# Tuning a minibinder against a DUF4440 protein

The target is a DUF4440 domain-containing protein from Lactobacillaceae, possibly just one domain of it, and the binder is a helical protein of 73 residues.

Target sequence: MEKNKAIDGYRQFNVAMRNSDVTTLKQLLSSDFTLTHMSGFVQPIDQWLAQIANGQMHYFSSREQSVNARAIKNGWQVTGNNIVNAQINRGIRTDWQLHTVMEIIEKDGIPVIQKAVVTPY

Starting binder: MDEIRREALEAARRIIEEGPEVYERERDALERAARSSKDEAQRRGLAGLLAFGGIDAEPSNLRRFLRRSGLDQ

Predicted complex (target, then binder):
């Protein structure tokens, strides 16, 4: 898989996320995908997608500030900094400066995101 | 200073020290401070406490949100 295809996977993730497009997110993510939130909570895919669908996790916009990738054994580690406007759980709508690290591999010609770890920057 | 910021600081400390079981009682003070704040960093710190204070979050991450808010100076 080319580096640019992995980076496109990261970008497609952010587009789907800011549109609450759980159908596309499910296609981009492995079935055992987890999201590590800024809190340290590790959330399984089905729970996270359900919370997007019911509005508990609402991502209004995501503006890419930087992205890069480095090769790993089976694909790419993609690291990006985005400003994400979101209302998380029972919090308030806020601009978050989010540093996201993803592992992305290719399955059947498409990038598949294995996990994402999010920290504030 | 104001009573709103002092109440929010105390609410945040109780959530961190006692755990998420006190979140429902304490969150109104955090929300009041967030609504009244014109400081973006303070709003982000409070947003983090509001978003994650009601679950079993890592205490060190809750403390980082409190520090970001500036309430604990």
């Amino acid at each position: 898989m080319e580096k640019n295809k992995a980076i496109d996977g990261y970008r497609q993730f952010n587009v789907a996320m800011r549109n609450s497009d759980v159908t596309t997110l499910k296609q981009l993510l492995s079935s055992d995908f987890t999201l590590t939130h800024m809190s340290g909570f590790v959330q399984p895919i089905d729970q996270w997608l359900a919370q997007i669908a019911n509005g508990q996790m609402h991502y209004f916009s995501s503006r890419e500030q930087s992205v890069n990738a480095r090769a790993i054994k089976n694909g790419w580690q993609v690291t990006g900094n985005n400003i994400v406007n979101a209302q998380i759980n029972r919090g308030i709508r806020t601009d978050w400066q989010l540093h996201t690290v993803m592992e992305i591999i290719e399955k059947d010609g498409i990038p598949v995101i294995q996990k994402a770890v999010v920290t504030p920057y | 200073m104001d009573e709103i910021r002092r109440e929010a600081l105390e609410a945040a400390r109780r959530i961190i020290e006692e755990g998420p079981e006190v979140y429902e009682r304490e969150r109104d003070a955090l929300e009041r401070a967030a609504r009244s704040s014109k400081d973006e960093a303070q709003r982000r710190g409070l947003a983090g406490l509001l978003a994650f204070g009601g679950i079993d979050a890592e205490p060190s991450n809750l403390r980082r949100f409190l520090r970001r808010s500036g309430l604990d100076q």

All structures and binding effects here are model predictions, and experiments might show something different.

The starting design spans two stretches of the target. From binder helix 2, Glu24 and Arg27 meet the target's loop residue Arg90. Along helix 3, Ala47 lies against target Ile92, Thr94 and Trp96, Ala51 rests on target Ile88, and Phe52 reaches across to target His37, Met38 and Ser39. The binder's next loop and helix 4 add contacts with target Ser39, Phe41 and Trp96.

Each mutant is built from the best design so far and compared with it. The residues being changed always belong to the binder.

## Glu58→Tyr

Glu58, in the loop after helix 3, makes a backbone-to-backbone hydrogen bond with target Ser39. With tyrosine here, predicted binding is greatly reduced. Tyr58 only grazes Ser39, and binder Arg27 loses its hydrogen bond to the target's Arg90 backbone. A side chain can disturb a backbone bond indirectly, and this ring may shift the loop. Glu58 stays.

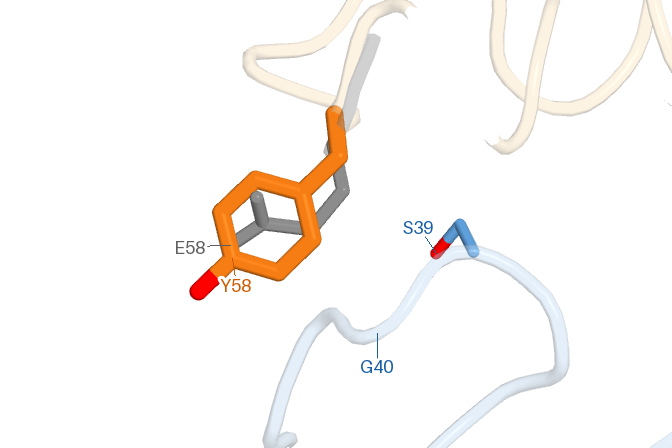
Glu58→Tyr beside target Ser39 and Gly40, with the old side chain gray, the new one orange and target residues blue. Only one of the repeated predictions is pictured each time, with dashes for its possible hydrogen bonds; the text follows the consensus of the predictions, so the two can differ.

## Ala51→Glu

Ala51, on helix 3, rests on target Ile88 and hydrogen-bonds through its backbone to target Asn89. Glutamate brings a large predicted loss, and the binder no longer has a reliable placement. A charged group is costly to strip of water, and probably fits poorly in a snug, nonpolar spot. The change is dropped.

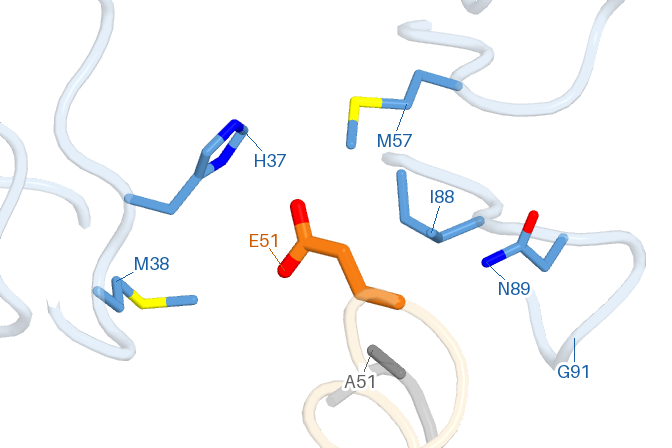
Ala51→Glu among target residues including Met38, Ile88 and Asn89.

## Arg27→His

Arg27, on helix 2, lies along target Arg90 and hydrogen-bonds to its backbone, bringing two positive charges close together. The histidine mutant outperforms the starting design in silico. His27 preserves both the packing and the bond, and binder Tyr23 now leans on Arg90 too. Histidine is mostly neutral, so it likely keeps the useful contacts without the repulsion. This becomes the best design so far.

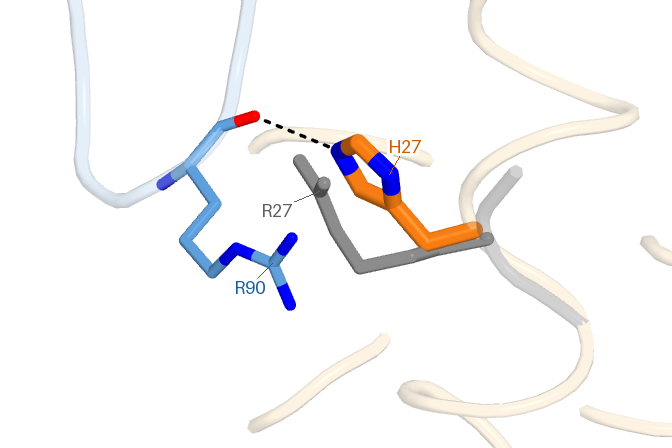
Arg27→His next to target Arg90.

## Glu58→Phe and Phe65→Tyr

In the best design so far, Glu58 has its backbone bond to target Ser39 and touches target Gly40, while Phe65, on helix 4, contacts target Met38. The pair of changes is predicted to weaken binding. Tyr65 retains the Met38 contact, but Phe58 hardly reaches Ser39 or Gly40. The resemblance to Tyr58 points toward the loop, though either change could contribute. Neither is kept.

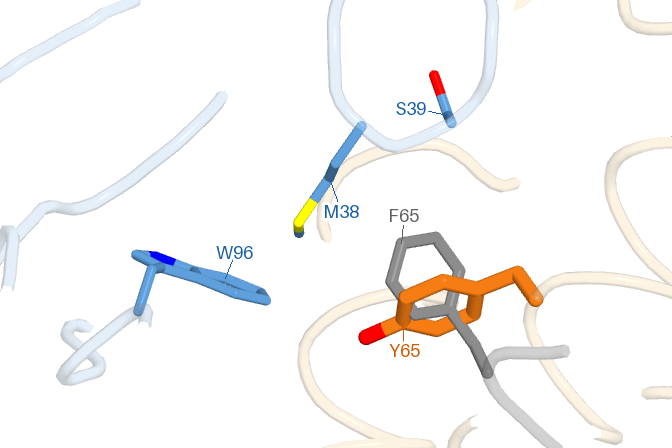
Phe65→Tyr with target Met38, Ser39 and Trp96.

## Ala51→Gly and Phe52→Leu

These helix 3 neighbors both touch target Ile88. Ala51 also has its backbone bond to target Asn89, and Phe52 covers target His37, Met38 and Ser39. Predicted binding is much weaker for the double mutant. Both smaller residues merely brush the target, and new contacts from binder Arg44, Ile55 and Arg68 do not compensate. The likely cost is a hollowed-out center, and glycine may also loosen the helix. Both changes are discarded.

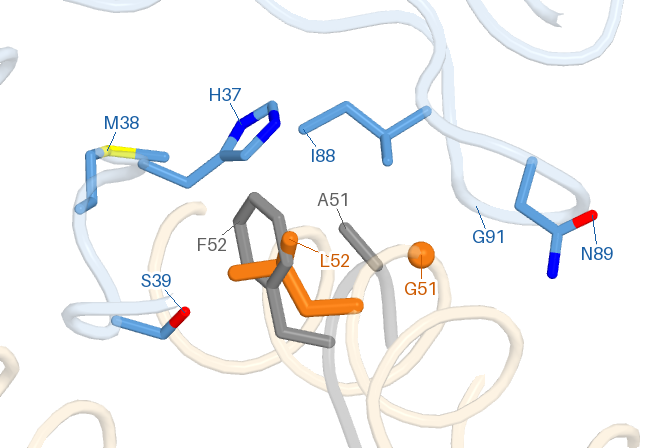
Ala51→Gly and Phe52→Leu facing target His37, Met38, Ser39 and Ile88.

## Glu24→Asp and Ala47→Lys

Glu24, on helix 2, forms a salt bridge with target Arg90, and Ala47, on helix 3, sits against target Ile92, Thr94 and Trp96. Together the changes give a large predicted gain. Asp24 maintains the bridge, Lys47 meets the same partners as alanine did, and binder Leu50 now contacts Ile92. Lysine's long hydrocarbon stem may cover this patch more fully, and the shorter acid may hold Arg90 more closely, but their shares cannot be separated. Both are carried forward with His27.

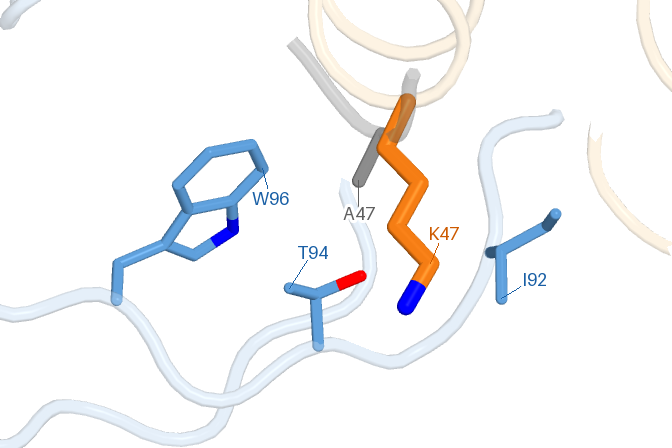
Ala47→Lys against target Ile92, Thr94 and Trp96.

## Asp56→Met and Asn61→Val

The loop residue Asp56 hydrogen-bonds to target Ser39 and touches target Phe41, while Asn61, on helix 4, lies against target Ser39 and Gly40. This mutant underperforms by a wide margin in silico, and its position on the target becomes uncertain. Nonpolar side chains may leave the polar groups around Ser39 without partners. Asp56 and Asn61 remain.

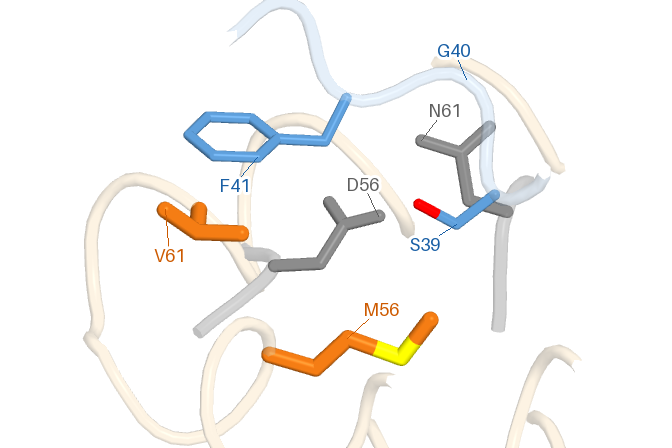
Asp56→Met and Asn61→Val near target Ser39, Gly40 and Phe41.

## His27→Arg

His27 now sits against target Arg90 and hydrogen-bonds to both its backbone and its side chain. Restoring the original arginine is predicted to weaken binding sharply, and no dependable binding arrangement emerges. As in the earlier comparison, repulsion between the two arginines is a plausible cause. Histidine is retained.

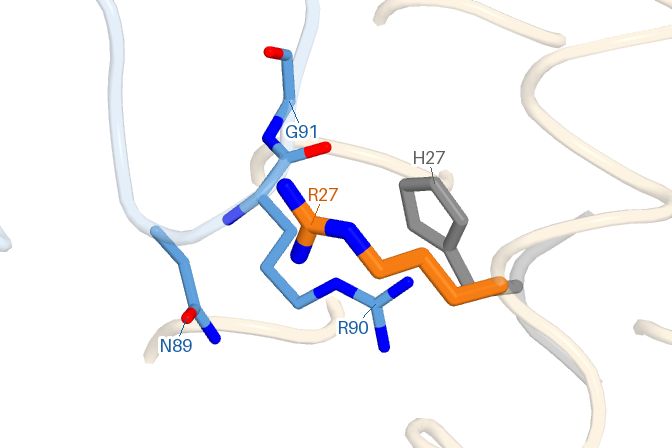
His27→Arg, overlaid on the earlier design's pose, with target Asn89, Arg90 and Gly91.

## Leu50→Arg and Ala51→Thr

On helix 3, Leu50 contacts target Ile92 and Ala51 contacts target Ile88. The result is a large predicted loss, with the docking left in doubt. Arginine brings charge to a nonpolar contact near target Arg90, while threonine adds a branch where space seems limited. Either could be responsible, and neither is adopted.

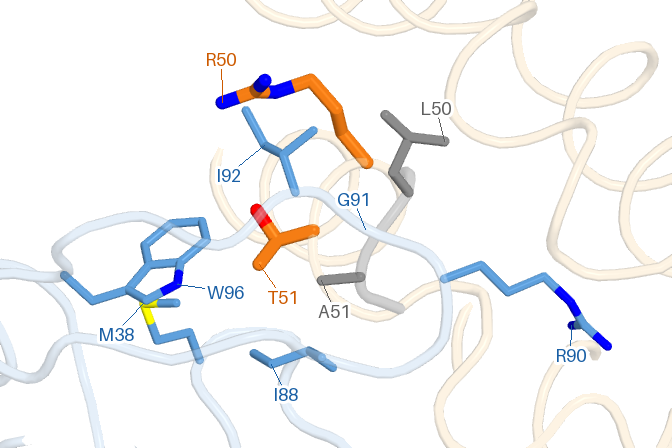
Leu50→Arg and Ala51→Thr with target residues including Ile88, Arg90 and Ile92.

## Gly48→Ala and Leu50→Ile

Also on helix 3, Gly48 only skims target Trp96, while Leu50 rests on target Ile92. Predicted binding falls steeply. Ala48 still just skims Trp96, and Ile50 gives up Ile92 for faint contact with target Arg90 and Gly91. Elsewhere, binder Asp28 loses a salt bridge to Arg90, binder Arg35 leaves Ile92, and binder Lys47 leaves Trp96. Such scattered losses suggest that even these modest changes of shape shift how the helices sit. Both are rejected.

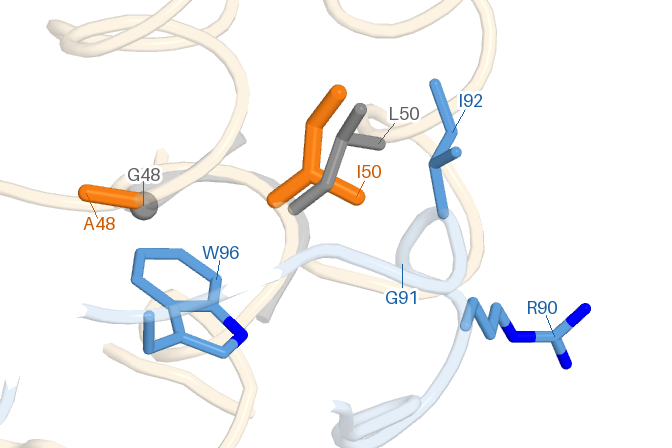
Gly48→Ala and Leu50→Ile near target Arg90, Gly91, Ile92 and Trp96.

## Arg32→Ala and Ile55→Leu

Arg32, on helix 2, has no consistent contact with the target, and the loop residue Ile55 leans on target Phe41. Predicted binding is reduced. Ala32 likewise has no regular partner, while Leu55 keeps Phe41 and adds target Asn89. The contacts do not explain this loss, and the mutant is set aside.

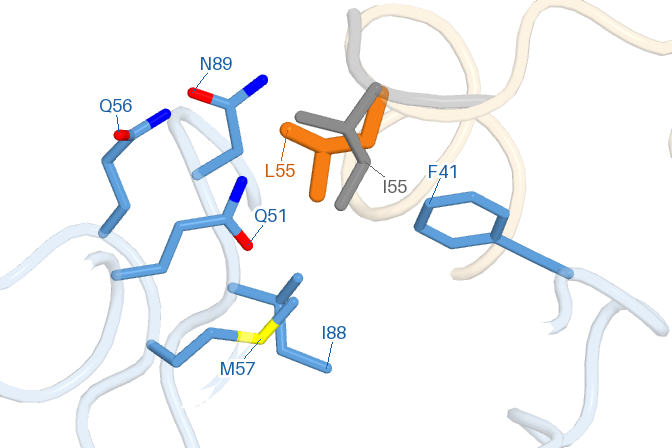
Ile55→Leu among target residues including Phe41, Ile88 and Asn89.

## Lys47→Ala and Ala51→Arg

Lys47 lies across target Ile92, Thr94 and Trp96, and Ala51, one helical turn along, meets target Ile88. Here predicted binding is far weaker, and the binder cannot be placed with confidence. Alanine at 47 was compatible with the starting pose, so crowding by Arg51 is the stronger suspect, although shortening the lysine may add to the cost. Neither change is kept.

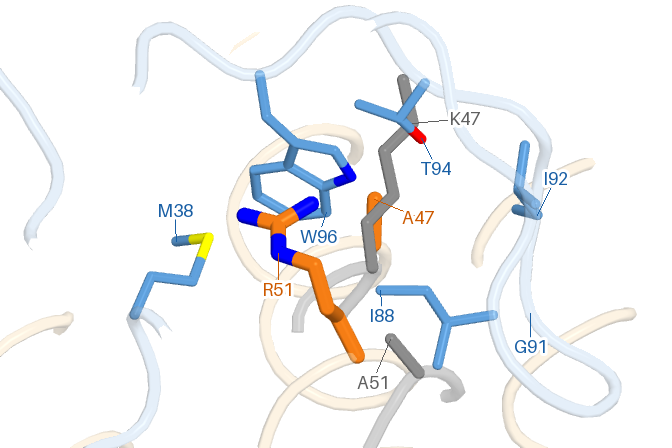
Lys47→Ala and Ala51→Arg, overlaid on the earlier design's pose, with target Ile88, Ile92, Thr94 and Trp96.

## Arg44→Ser and Ala51→Gln

Arg44, on helix 3, hydrogen-bonds to the backbone of target Asp95, and Ala51 sits on target Ile88. The mutant underperforms heavily in silico. Ser44 loses that bond and scarcely touches target Trp96. Gln51 keeps Ile88 and gains both packing and a hydrogen bond with Trp96. New contacts need not mean a better fit: making room for glutamine may cost more than they return, and the lost Asp95 bond may matter too. Both changes are dropped.

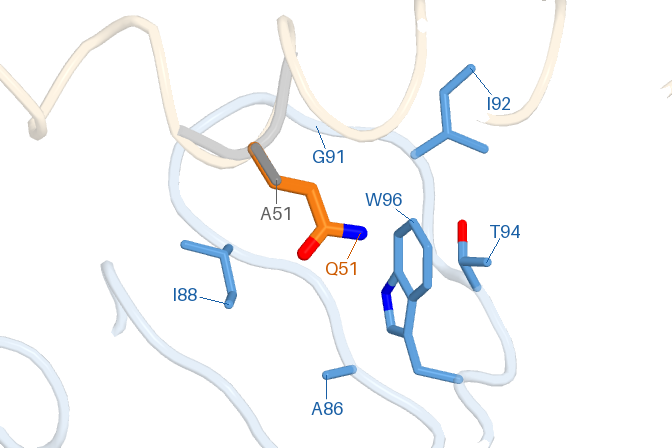
Ala51→Gln with target residues including Ile88, Ile92 and Trp96.

## Asp24→Tyr

Asp24 pairs its negative charge with target Arg90. Tyrosine in its place gives a large predicted loss. Tyr24 lies against Arg90 and hydrogen-bonds to target Asn89, but the salt bridge is gone, as is the one from binder Asp28. An aromatic ring can stack well with arginine, yet here it seems a poor substitute for charge pairing. Asp24 stays.

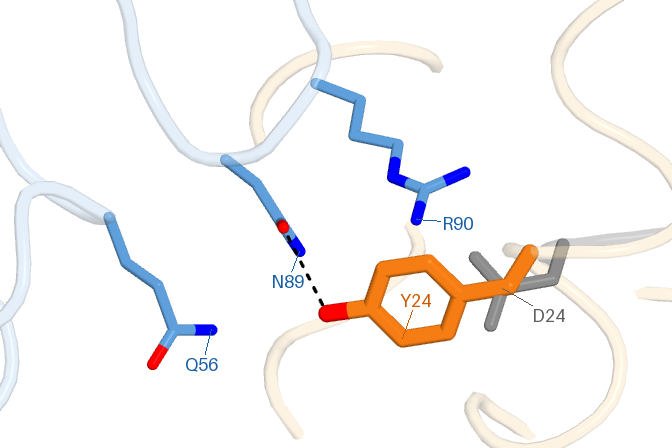
Asp24→Tyr beside target Gln56, Asn89 and Arg90.

## Asp24→Gln and Gly54→Leu

Asp24 bridges to target Arg90, while Gly54, in the loop after helix 3, lightly brushes target Asn89. These changes are predicted to weaken binding greatly, and the model finds no convincing pose. Glutamine lacks the charge for a salt bridge, and leucine may crowd the loop or resist a backbone shape that glycine allows. The mutant is discarded.

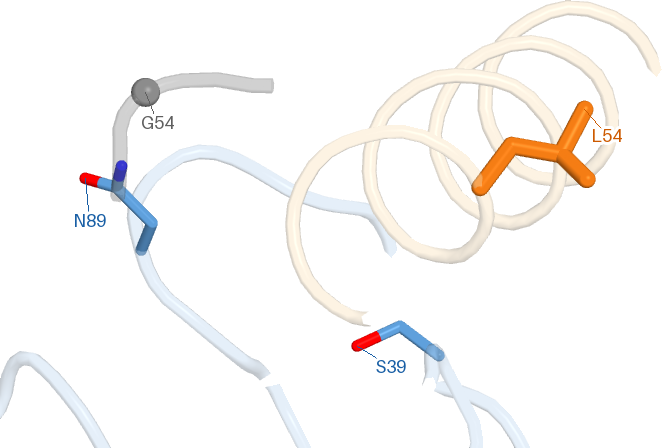
Gly54→Leu, overlaid on the earlier design's pose, with target Ser39 and Asn89.

## Asp24→Phe and Phe65→Ala

This mutant replaces Asp24, the partner of target Arg90, along with Phe65, which now touches target Met38 and Ser39. Predicted binding is strongly reduced, and the binder's orientation is unresolved. Losing the acid fits the result with Tyr24, but this pair alone cannot tell us what trimming Phe65 does. The best design so far stands.

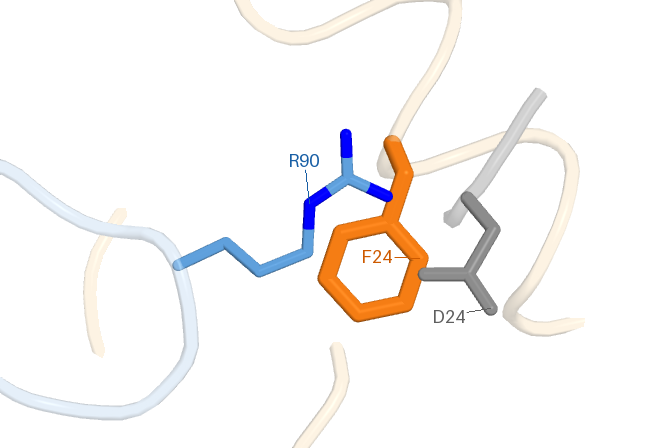
Asp24→Phe next to target Arg90.

## Arg44→Gln

Arg44 reaches from helix 3 to the backbone of target Asp95. With glutamine, predicted binding is weaker. Like serine before it, Gln44 misses the hydrogen bond and makes only glancing contact with target Trp96. Arginine's reach probably helps, as may its positive charge near an aspartate, so it is retained.

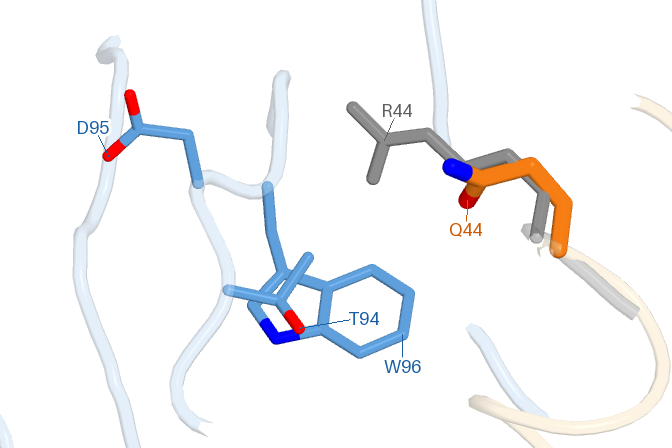
Arg44→Gln with target Thr94, Asp95 and Trp96.

## Ala51→Gln and Arg64→Glu

Ala51 contacts target Ile88, and Arg64, on helix 4, hydrogen-bonds to the backbone of target Ser39. The combination produces a large predicted loss, with no trustworthy model of the complex. Glutamate cannot donate a hydrogen bond as arginine does, and glutamine again enlarges position 51. The two effects are not separated, and neither change is kept.

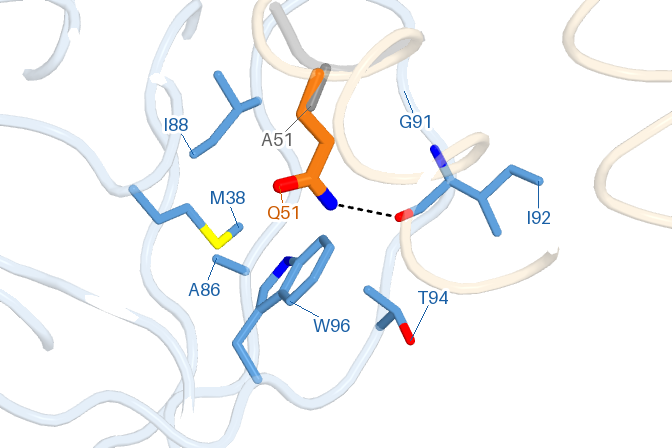
Ala51→Gln among target residues including Met38, Ile88 and Trp96.

## Phe65→Ala and Arg68→Glu

On helix 4, Phe65 lies against target Met38 and Ser39, while Arg68 has no lasting target contact. Predicted binding is improved. Neither new residue touches the target consistently, but binder Phe52 gains target Phe41, and binder Asn61 gains a hydrogen bond to the target's Gly40 backbone. Removing the ring may let the binder settle, or the charge reversal may help indirectly. Ala65 is evidently tolerable here, which makes Phe24 the likelier problem in the earlier pairing. Both changes are kept.

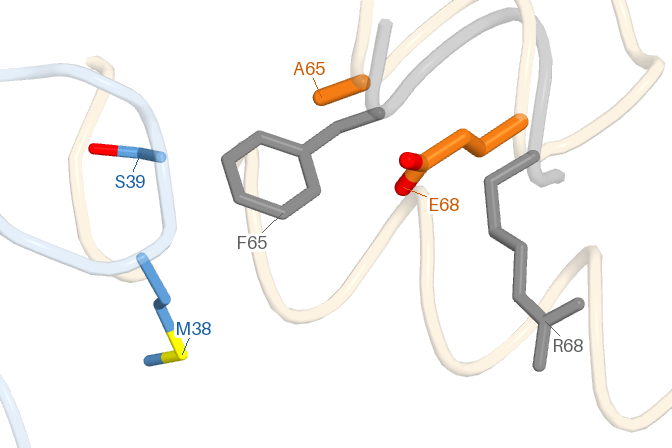
Phe65→Ala and Arg68→Glu with target Met38 and Ser39.

## The final design

The best design overall carries Glu24→Asp, Arg27→His, Ala47→Lys, Phe65→Ala and Arg68→Glu. Its predicted binding is much stronger than that of the starting design, and its interface is modelled with confidence.

Final binder: MDEIRREALEAARRIIEEGPEVYDREHDALERAARSSKDEAQRRGLKGLLAFGGIDAEPSNLRRALRESGLDQ

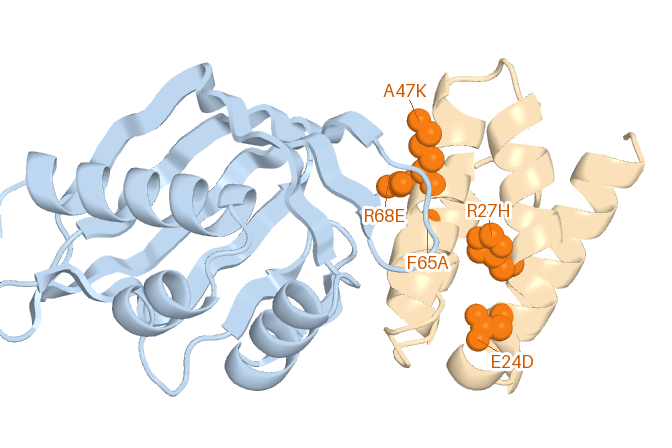
The final complex, with the target pale blue, the binder pale orange and the side chains that differ from the start as orange spheres.

## What this target wants from a binder

Around target Arg90, the predictions favor acids and neutral hydrogen-bonding rings. Binder Asp24 and Asp28 supply salt bridges, while Tyr23 and His27 provide close contact and hydrogen bonds. Avoid arginine at 27 and uncharged replacements at 24.

On the target's Ile88, Ile92 and Trp96 surface, they favor closely fitted hydrocarbon, supplied by the binder's Lys47 stem, Leu50 and Ala51, with Arg35 also meeting Ile92. Every mutant that replaces Ala51 shows a large predicted loss, though only glutamate was tried alone. Binder Phe52 links this surface to target His37, Met38, Ser39 and Phe41, and is best left aromatic. Arginine is also preferred at 44, even though it is not among the final model's contacts.

Along target Ser39, Gly40 and Phe41, the predictions favor keeping binder Ile55 and Asp56 against the ring, and polar Asn61 and Arg64 to bond with the backbone. Avoid aromatic residues at 58, and be wary of enlarging the glycines at 48 and 54. Position 65 can do without a large side chain, at least alongside Glu68.